# A nanobody against an anti-sigma factor antagonist

The target, an anti-sigma factor antagonist from Bacillota: MGKMEETGIFEIREDCLLVHMPEEVDHHTTKSIRRLADHYLLDNRVQQIVFDFADTMFMDSSGIGLLSGRNARIACFGGRTIVINANPRIRKLLQIAGLQDQVCIMDEI

The starting nanobody, numbered sequentially along its chain: QVQLVESGGGLVQAGGSLRLSCAASGSISSAYDIGWYRQAPGKQRELVAAILRDGAPLYADSVKGRFTLSRDNAKNTVYLQMNSLKPEDTAVYYCNVFNRRDYWGQGTQVTVSS

Co-folded model of the target and the binder:
């Protein structure tokens, strides 16, 4: 399966859901990621959701909404959202969008 | 191979308005994002406003409500309407187009006098 045809790669370790983001984070790629992330959040007692942007070159408002929406959801249960491996351009987009105050941005866990 | 030329800068009194234009030599319709940065003397270049590929605009907090970014793909041109200008908006303004790599204009000076 190509990474573009399957949005995201999910990995679960105890209470952490790791989401490997695609090269382009847009309306197409975020549909499946949102649905699957919500499924895992309900079924697995997730306390941390980690978005890994190592392969990501581009993100539009769909990606910003995905992060904001999942953070709001997990925060209702006391959990938190982490962003790792964002390149400088993605970091600037997250900053100007105001997400740096909502999510923890780090190089890796 | 996109060349960008900014225009519309100048000297203006505080409270005034300016409209910056950025003419692109090629199509900008496929760009991932398009934006304006600025650099004041002795400071780092900062992102002021961006339009993402889905058309969503983003603005720095310091300019929200005062600046409006738009684009006209048919004319390959990006605009920054700057209202209620303040002396702290004084900077060289740069147009940026990102399409897997950054393309930059030469900049246009904006000077806001008190």
């Amino acid at each position: 399966m190509g990474k573009m045809e399957e949005t995201g790669i999910f990995e679960i370790r105890e209470d952490c859901l790791l989401v490997h983001m695609p090269e382009e984070v847009d309306h197409h790629t975020t549909k499946s990621i949102r649905r699957l992330a919500d499924h895992y959040l309900l079924d697995n007692r997730v306390q941390q959701i980690v978005f890994d942007f190592a392969d990501t070159m581009f993100m539009d408002s769909s990606g910003i909404g995905l992060l904001s929406g999942r953070n709001a959801r997990i925060a209702c249960f006391g959990g938190r959202t982490i962003v790792i491996n964002a390149n400088p351009r993605i970091r600037k987009l997250l900053q100007i969008a105001g997400l740096q105050d909502q999510v923890c941005i780090m190089d890796e866990i | 191979q996109v060349q960008l030329v900014e225009s519309g800068g100048g000297l203006v009194q505080a409270g005034g308005s300016l409209r910056l234009s950025c003419a692109a030599s090629g199509s900008i319709s496929s760009a991932y994002d398009i934006g304006w940065y600025r650099q004041a003397p002795g400071k780092q270049r900062e992102l002021v406003a961006a339009i993402l590929r889905d058309g969503a605009p983003l603005y720095a907090d310091s300019v929200k409500g005062r600046f409006t970014l738009s684009r006209d793909n048919a004319k390959n041109t990006v605009y920054l309407q700057m209202n209620s200008l303040k002396p702290e908006d004084t900077a060289v303004y740069y147009c940026n187009v990102f399409n897997r790599r950054d393309y930059w204009g030469q900049g246009t000076q904006v000077t806001v006098s008190s």

All structures here are modelled, and every effect on binding is a prediction drawn from them.

## The CDR loops and the target's nonpolar patches

With the CDR2 edits L52V and L58P, the binder's predicted hold on the target loosens sharply. In the starting design, L52 rests against target D60 and L93, and L58 against target I64 and I96. The candidate cannot be placed reliably, perhaps because valine shortens the reach and proline constrains the backbone.

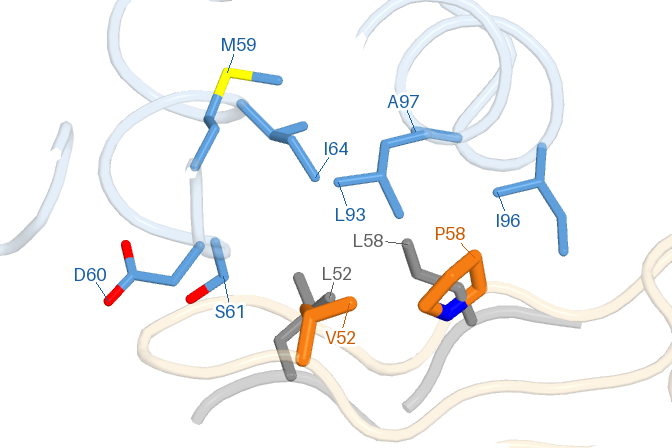
L52V and L58P overlaid on the earlier pose near target D60, I64, L93 and I96, with old side chains gray, new ones orange and target residues blue. These views use one predicted model apiece and draw its polar contacts as dashes; the text goes by what most predictions agree on, which may be fewer bonds.

Against the target, D33I in CDR1 with N99R in CDR3 makes for a much worse predicted binder. D33 forms a salt bridge with target R89, while N99 has no lasting contact. The new pose is uncertain, but removing an acid and adding a base may disfavor an approach to that arginine.

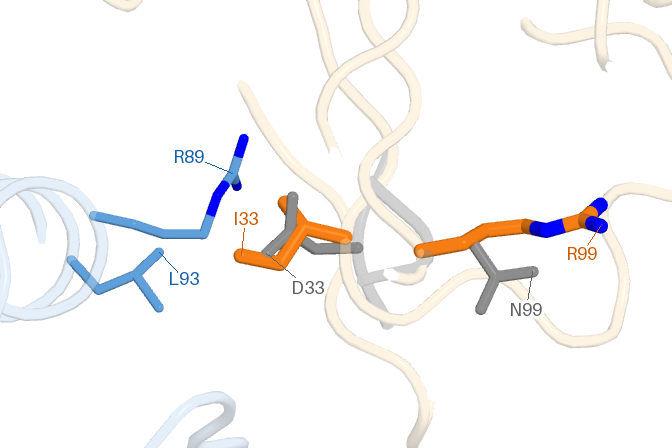
D33I and N99R overlaid on the earlier pose beside target R89 and L93.

What P57I in CDR2 and F98D in CDR3 do to computed binding is weaken it greatly. P57 makes no persistent contact, whereas F98 lies against target M57 and R89. No dependable pose emerges. Aspartate gives up the ring's packing and may also bring a second acid too near the binder's D33.

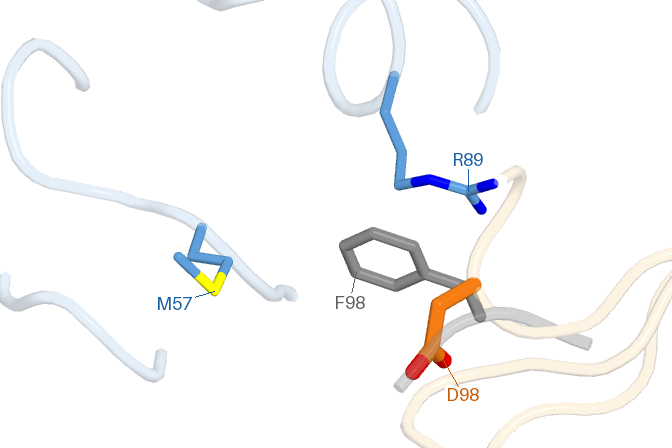
F98D overlaid on the earlier pose beside target M57 and R89.

Carrying Y32S in CDR1 and L52V, the candidate is predicted to bind far more weakly than the best design so far. Y32 hydrogen-bonds to target E24 and leans on it and on target F58. The binding mode is unresolved, though shrinking both side chains plausibly leaves gaps at the interface.

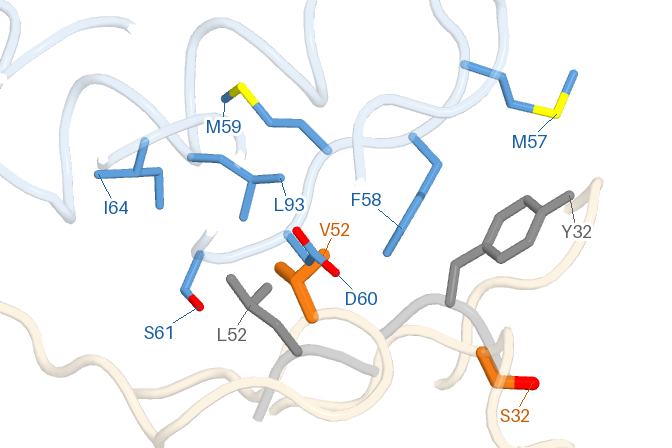
Y32S and L52V overlaid on the earlier pose near target F58, D60 and L93.

Swapped into the best design so far, D33L and L58I severely impair predicted binding. The first removes the salt bridge to target R89, and the second moves a branch closer to the backbone where the binder meets target I64 and I96. Without a reliable pose, the cost cannot be assigned to either.

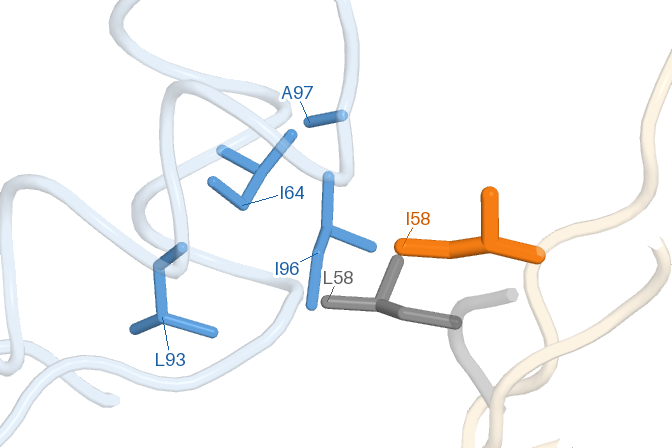
L58I beside target I64, L93, I96 and A97.

## Polar contacts and the surroundings of target R89

With D54Y in CDR2 and D102E in CDR3, the modelled hold loosens greatly. D54 sits against target D60, despite their like charges, and hydrogen-bonds to the side chain and backbone of target S61. D102 pairs with target R89. The candidate finds no clear placement; tyrosine may be too bulky for those close hydrogen bonds, and glutamate may shift the charge pair.

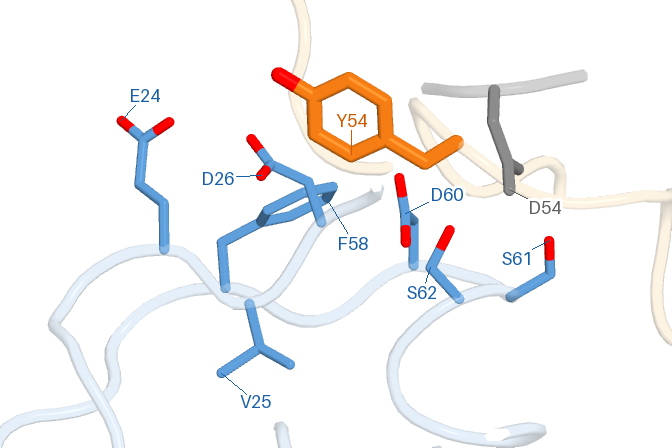
D54Y overlaid on the earlier pose near target D60, S61 and S62.

Y32Q with N96Y, in CDR3, makes for a far worse binder in the prediction. Glutamine can hydrogen-bond but lacks the ring that meets target F58, and tyrosine is much larger than the asparagine that bonds to target R89. Either could disturb the fit, and the resulting pose is unsettled.

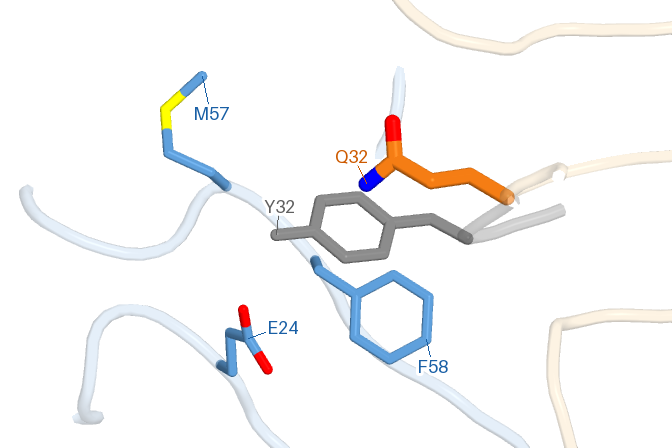
Y32Q beside target E24, M57 and F58.

What D33I and P57I do together is strengthen predicted binding, and this candidate becomes the best design so far. I33 trades the salt bridge for packing against target F58, R89 and L93, while I57, like the proline, has no regular contact. The hydrogen bond from binder N96 to target R89 is lost.

Isoleucine plausibly suits a surface made of a ring, a leucine and the aliphatic stem of an arginine. Yet each edit has already appeared in a much weaker pairing, so the gain belongs to the combination.

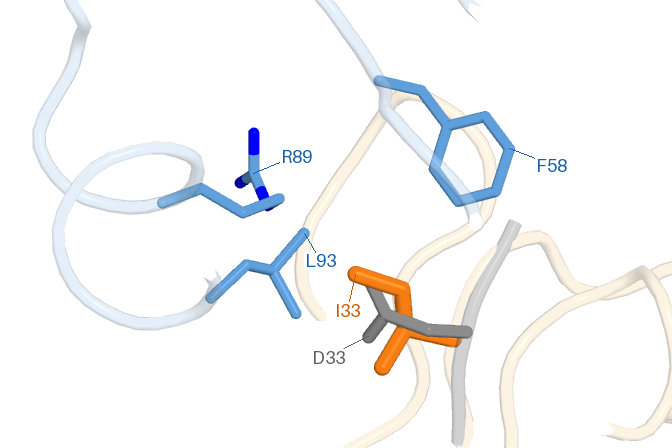
D33I against target F58, R89 and L93.

## The target loops and the basic pair R89 and K92

Carrying the CDR2 edits R53M and D54H, the candidate is expected to bind much more weakly than the best design so far. R53 forms salt bridges with target E24 and D26 and lies along target F58. Methionine cannot supply that charge, and histidine may not reproduce the bonds from D54 to target S61. No trustworthy pose is available to check either idea.

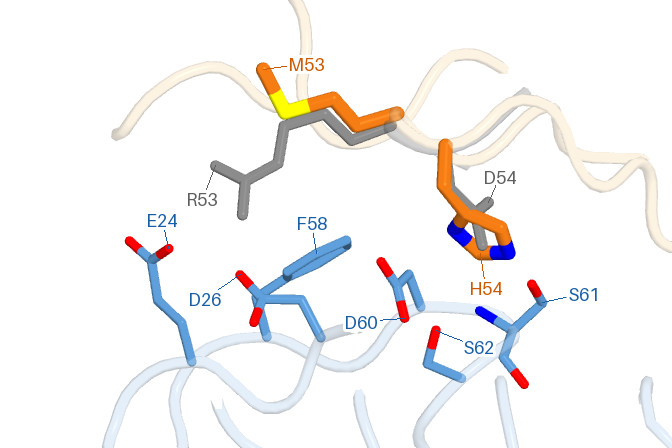
R53M and D54H overlaid on the earlier pose near target E24, D26, F58, D60 and S61.

Introduced into the best design so far, Y32N and the CDR2 edit A56V sharply impair computed binding. Y32 here bonds to target E24 and contacts target M57 and F58, while A56 only grazes target S61. The placement is uncertain, but the result again fits a need for tyrosine's ring and reach.

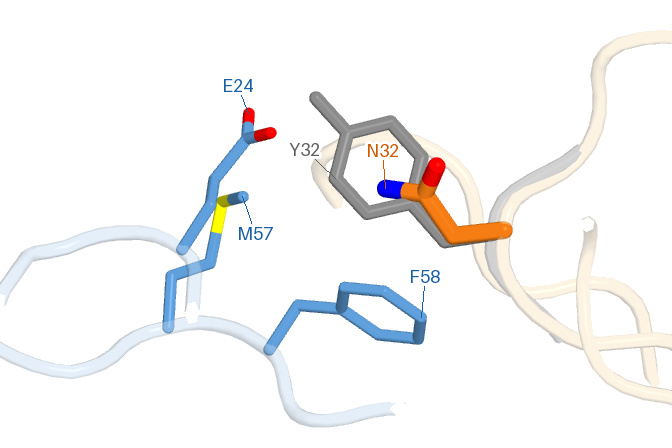
Y32N overlaid on the earlier pose beside target E24, M57 and F58.

With I57T and F98D, the predicted hold tightens, and both edits are carried forward. T57 still has no consistent contact. D98 exchanges the ring's packing on target M57 and R89 for salt bridges with target R89 and K92, neighboring bases on a helix. Binder Y32 now leans on target R89 instead of E24, though its hydrogen bond remains. Binder R53 loses its bridge to target D26, and binder R100 its bridge to target E23.

F98D fared badly earlier, alongside D33 and I57. One reading is that this site favors a lone acid at 98 with a nonpolar neighbor at 33, although a contribution from T57 cannot be excluded.

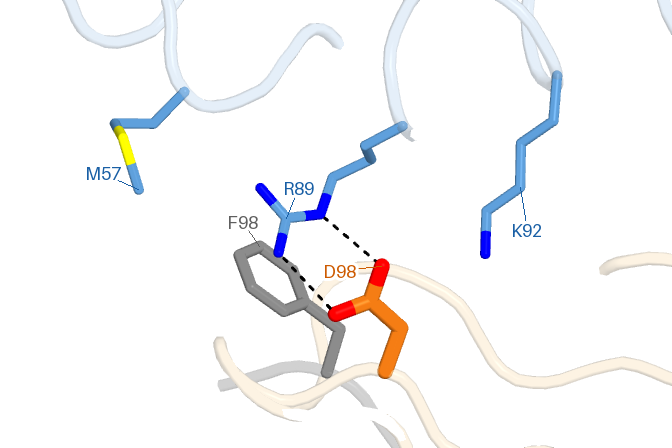
F98D near target M57, R89 and K92.

Against the target, Y32W with R53I makes for a much worse modelled binder. W32 reaches target I90, L93 and the backbone of M59, keeping contact with F58 and R89 but giving up the hydrogen bond to E24. I53 still meets target F58 but cannot form the salt bridge to E24. The added packing apparently fails to repay leaving this target acid without either partner.

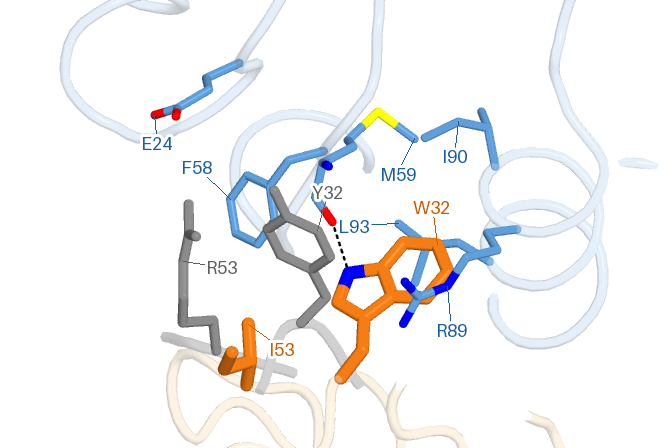
Y32W and R53I among target E24, F58, M59, R89, I90 and L93.

## The target helices and their margins

What D54N and L58Y do to predicted binding is weaken it markedly. N54 relieves the like-charge pairing with target D60 and keeps a hydrogen bond to target S61, but loses the one to its backbone. Y58 extends from target I96 to I64 and A97. Meanwhile, binder I33 moves off target R89, and binder D98 loses its bridge to target K92. These losses may outweigh the broader nonpolar contact.

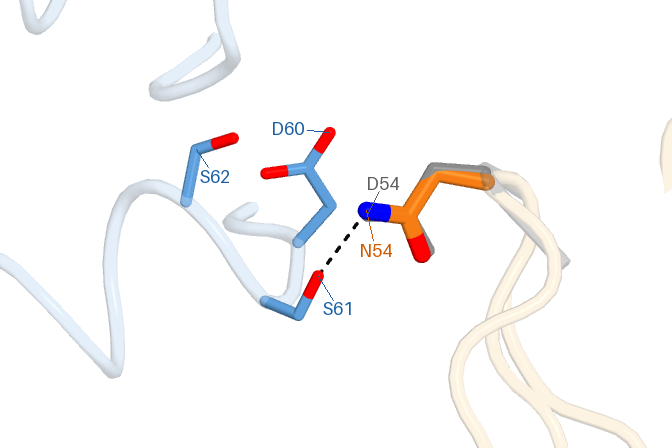
D54N beside target D60, S61 and S62.

Carrying I33D and the CDR3 edit R100A, the candidate is predicted to be far weaker than the best design so far. I33 had covered target F58, R89 and L93, whereas R100 only brushed target E24, M57 and R89. The pose is indeterminate, but this is another poor result with aspartates at both 33 and 98, consistent with repulsion between them.

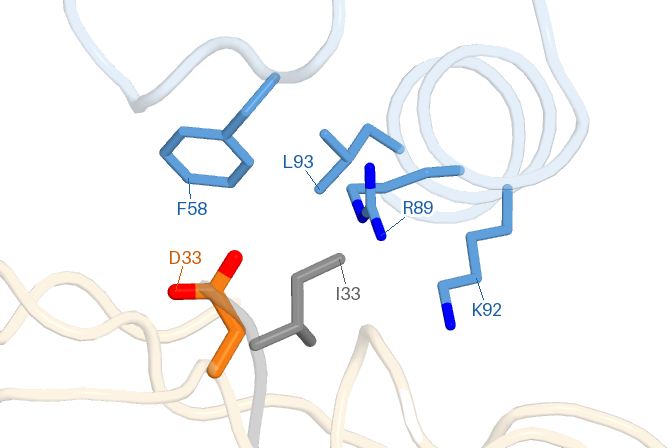
I33D overlaid on the earlier pose near target F58, R89, K92 and L93.

Swapped in together, L58W and D98E greatly impair modelled binding. W58 keeps the contact with target I96 and adds a hydrogen bond to its backbone, while E98 retains the bridges to target R89 and K92. The backbone of binder N99 also bonds to target R89, and binder R100 regains target E23. These contacts do not explain the decline.

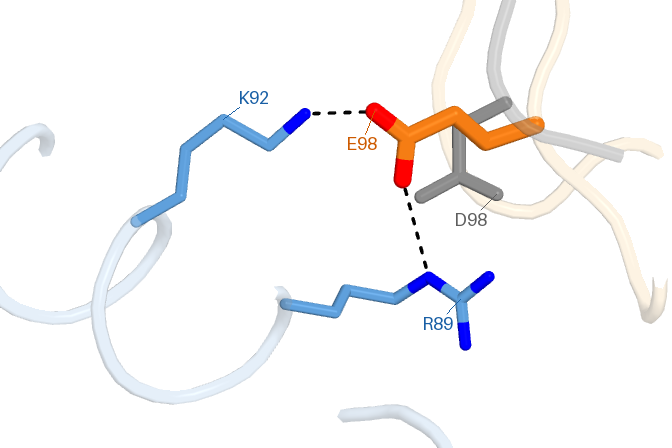
D98E beside target R89 and K92.

With D98S and R100Y, the computed hold loosens drastically. Serine cannot form salt bridges with target R89 and K92, and tyrosine replaces an arginine at the fringe of the interface. The lost acid is a plausible cause, although no reliable pose supports that inference.

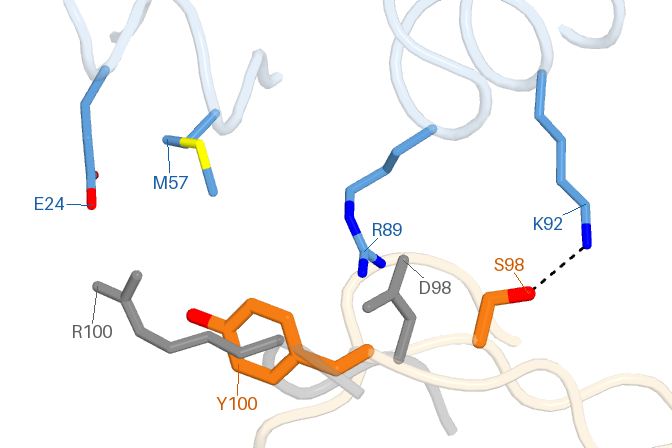
D98S and R100Y near target E24, M57, R89 and K92.

D54V with Y59S, both in CDR2, makes for a far worse predicted binder. Valine's side chain cannot hydrogen-bond to target S61. Binder Y59 only skims target I96, though it might also support its own loop. Where the candidate would sit remains unclear.

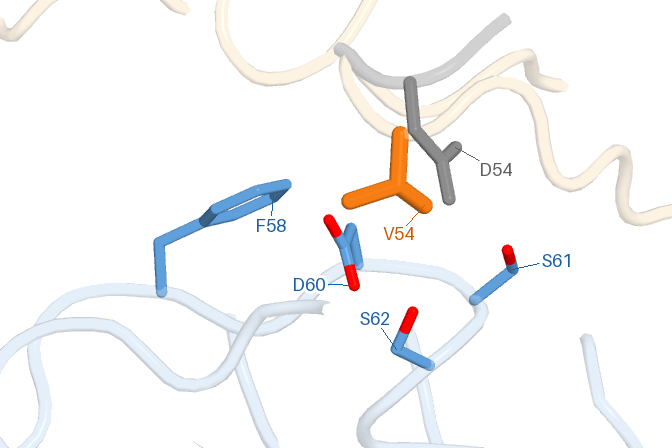
D54V overlaid on the earlier pose near target F58, D60, S61 and S62.

What D54S and R100Y do to expected binding is weaken it severely. Serine is polar but may be too short to bond to target S61 as aspartate does. The pose is again unresolved, and since R100Y also appears in another much weaker candidate, it may share the responsibility.

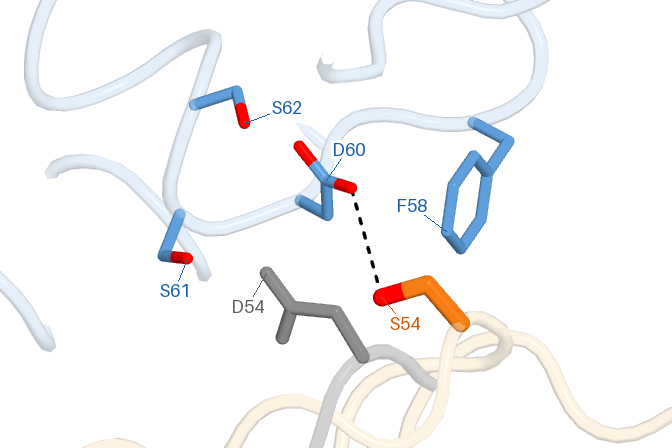
D54S beside target F58, D60, S61 and S62.

## What the target asks of a binder

The best design overall carries D33I, P57T and F98D, and is predicted to bind far better than the start, with a confidently modelled interface.

Its sequence: QVQLVESGGGLVQAGGSLRLSCAASGSISSAYIIGWYRQAPGKQRELVAAILRDGATLYADSVKGRFTLSRDNAKNTVYLQMNSLKPEDTAVYYCNVDNRRDYWGQGTQVTVSS

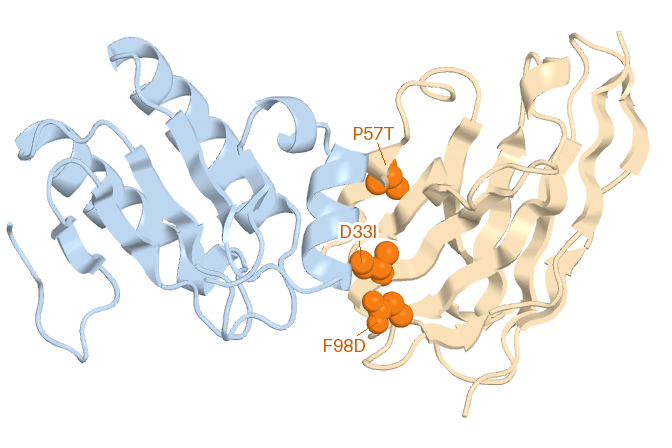
The whole final complex, with the target pale blue, the binder pale orange and side chains that differ from the start as orange spheres.

The predictions favor a nonpolar core with closely matched polar contacts around it. In that core, binder I33 covers target F58, R89 and L93, binder L52 meets target D60 and L93, and binder L58 and framework L47 rest on target I96. The target's R89 and K92 are best served by aspartate at binder position 98, with framework Y37 also hydrogen-bonding to K92.

On the target's loops, the models favor tyrosine at binder position 32 and arginine at 53, each offering a polar partner to E24 and a surface to F58. Aspartate remains the preferred residue at 54, where it bonds to target S61 despite the nearby negative charge of D60. Threonine at 57 is retained without any steady contact.

The predictions disfavor acids at both 33 and 98, stripping target E24 of its partners, and replacing D54 or the leucines at 52 and 58, even with larger residues that add contacts. Because every candidate carries paired edits, these preferences are firmer for combinations than for any single residue.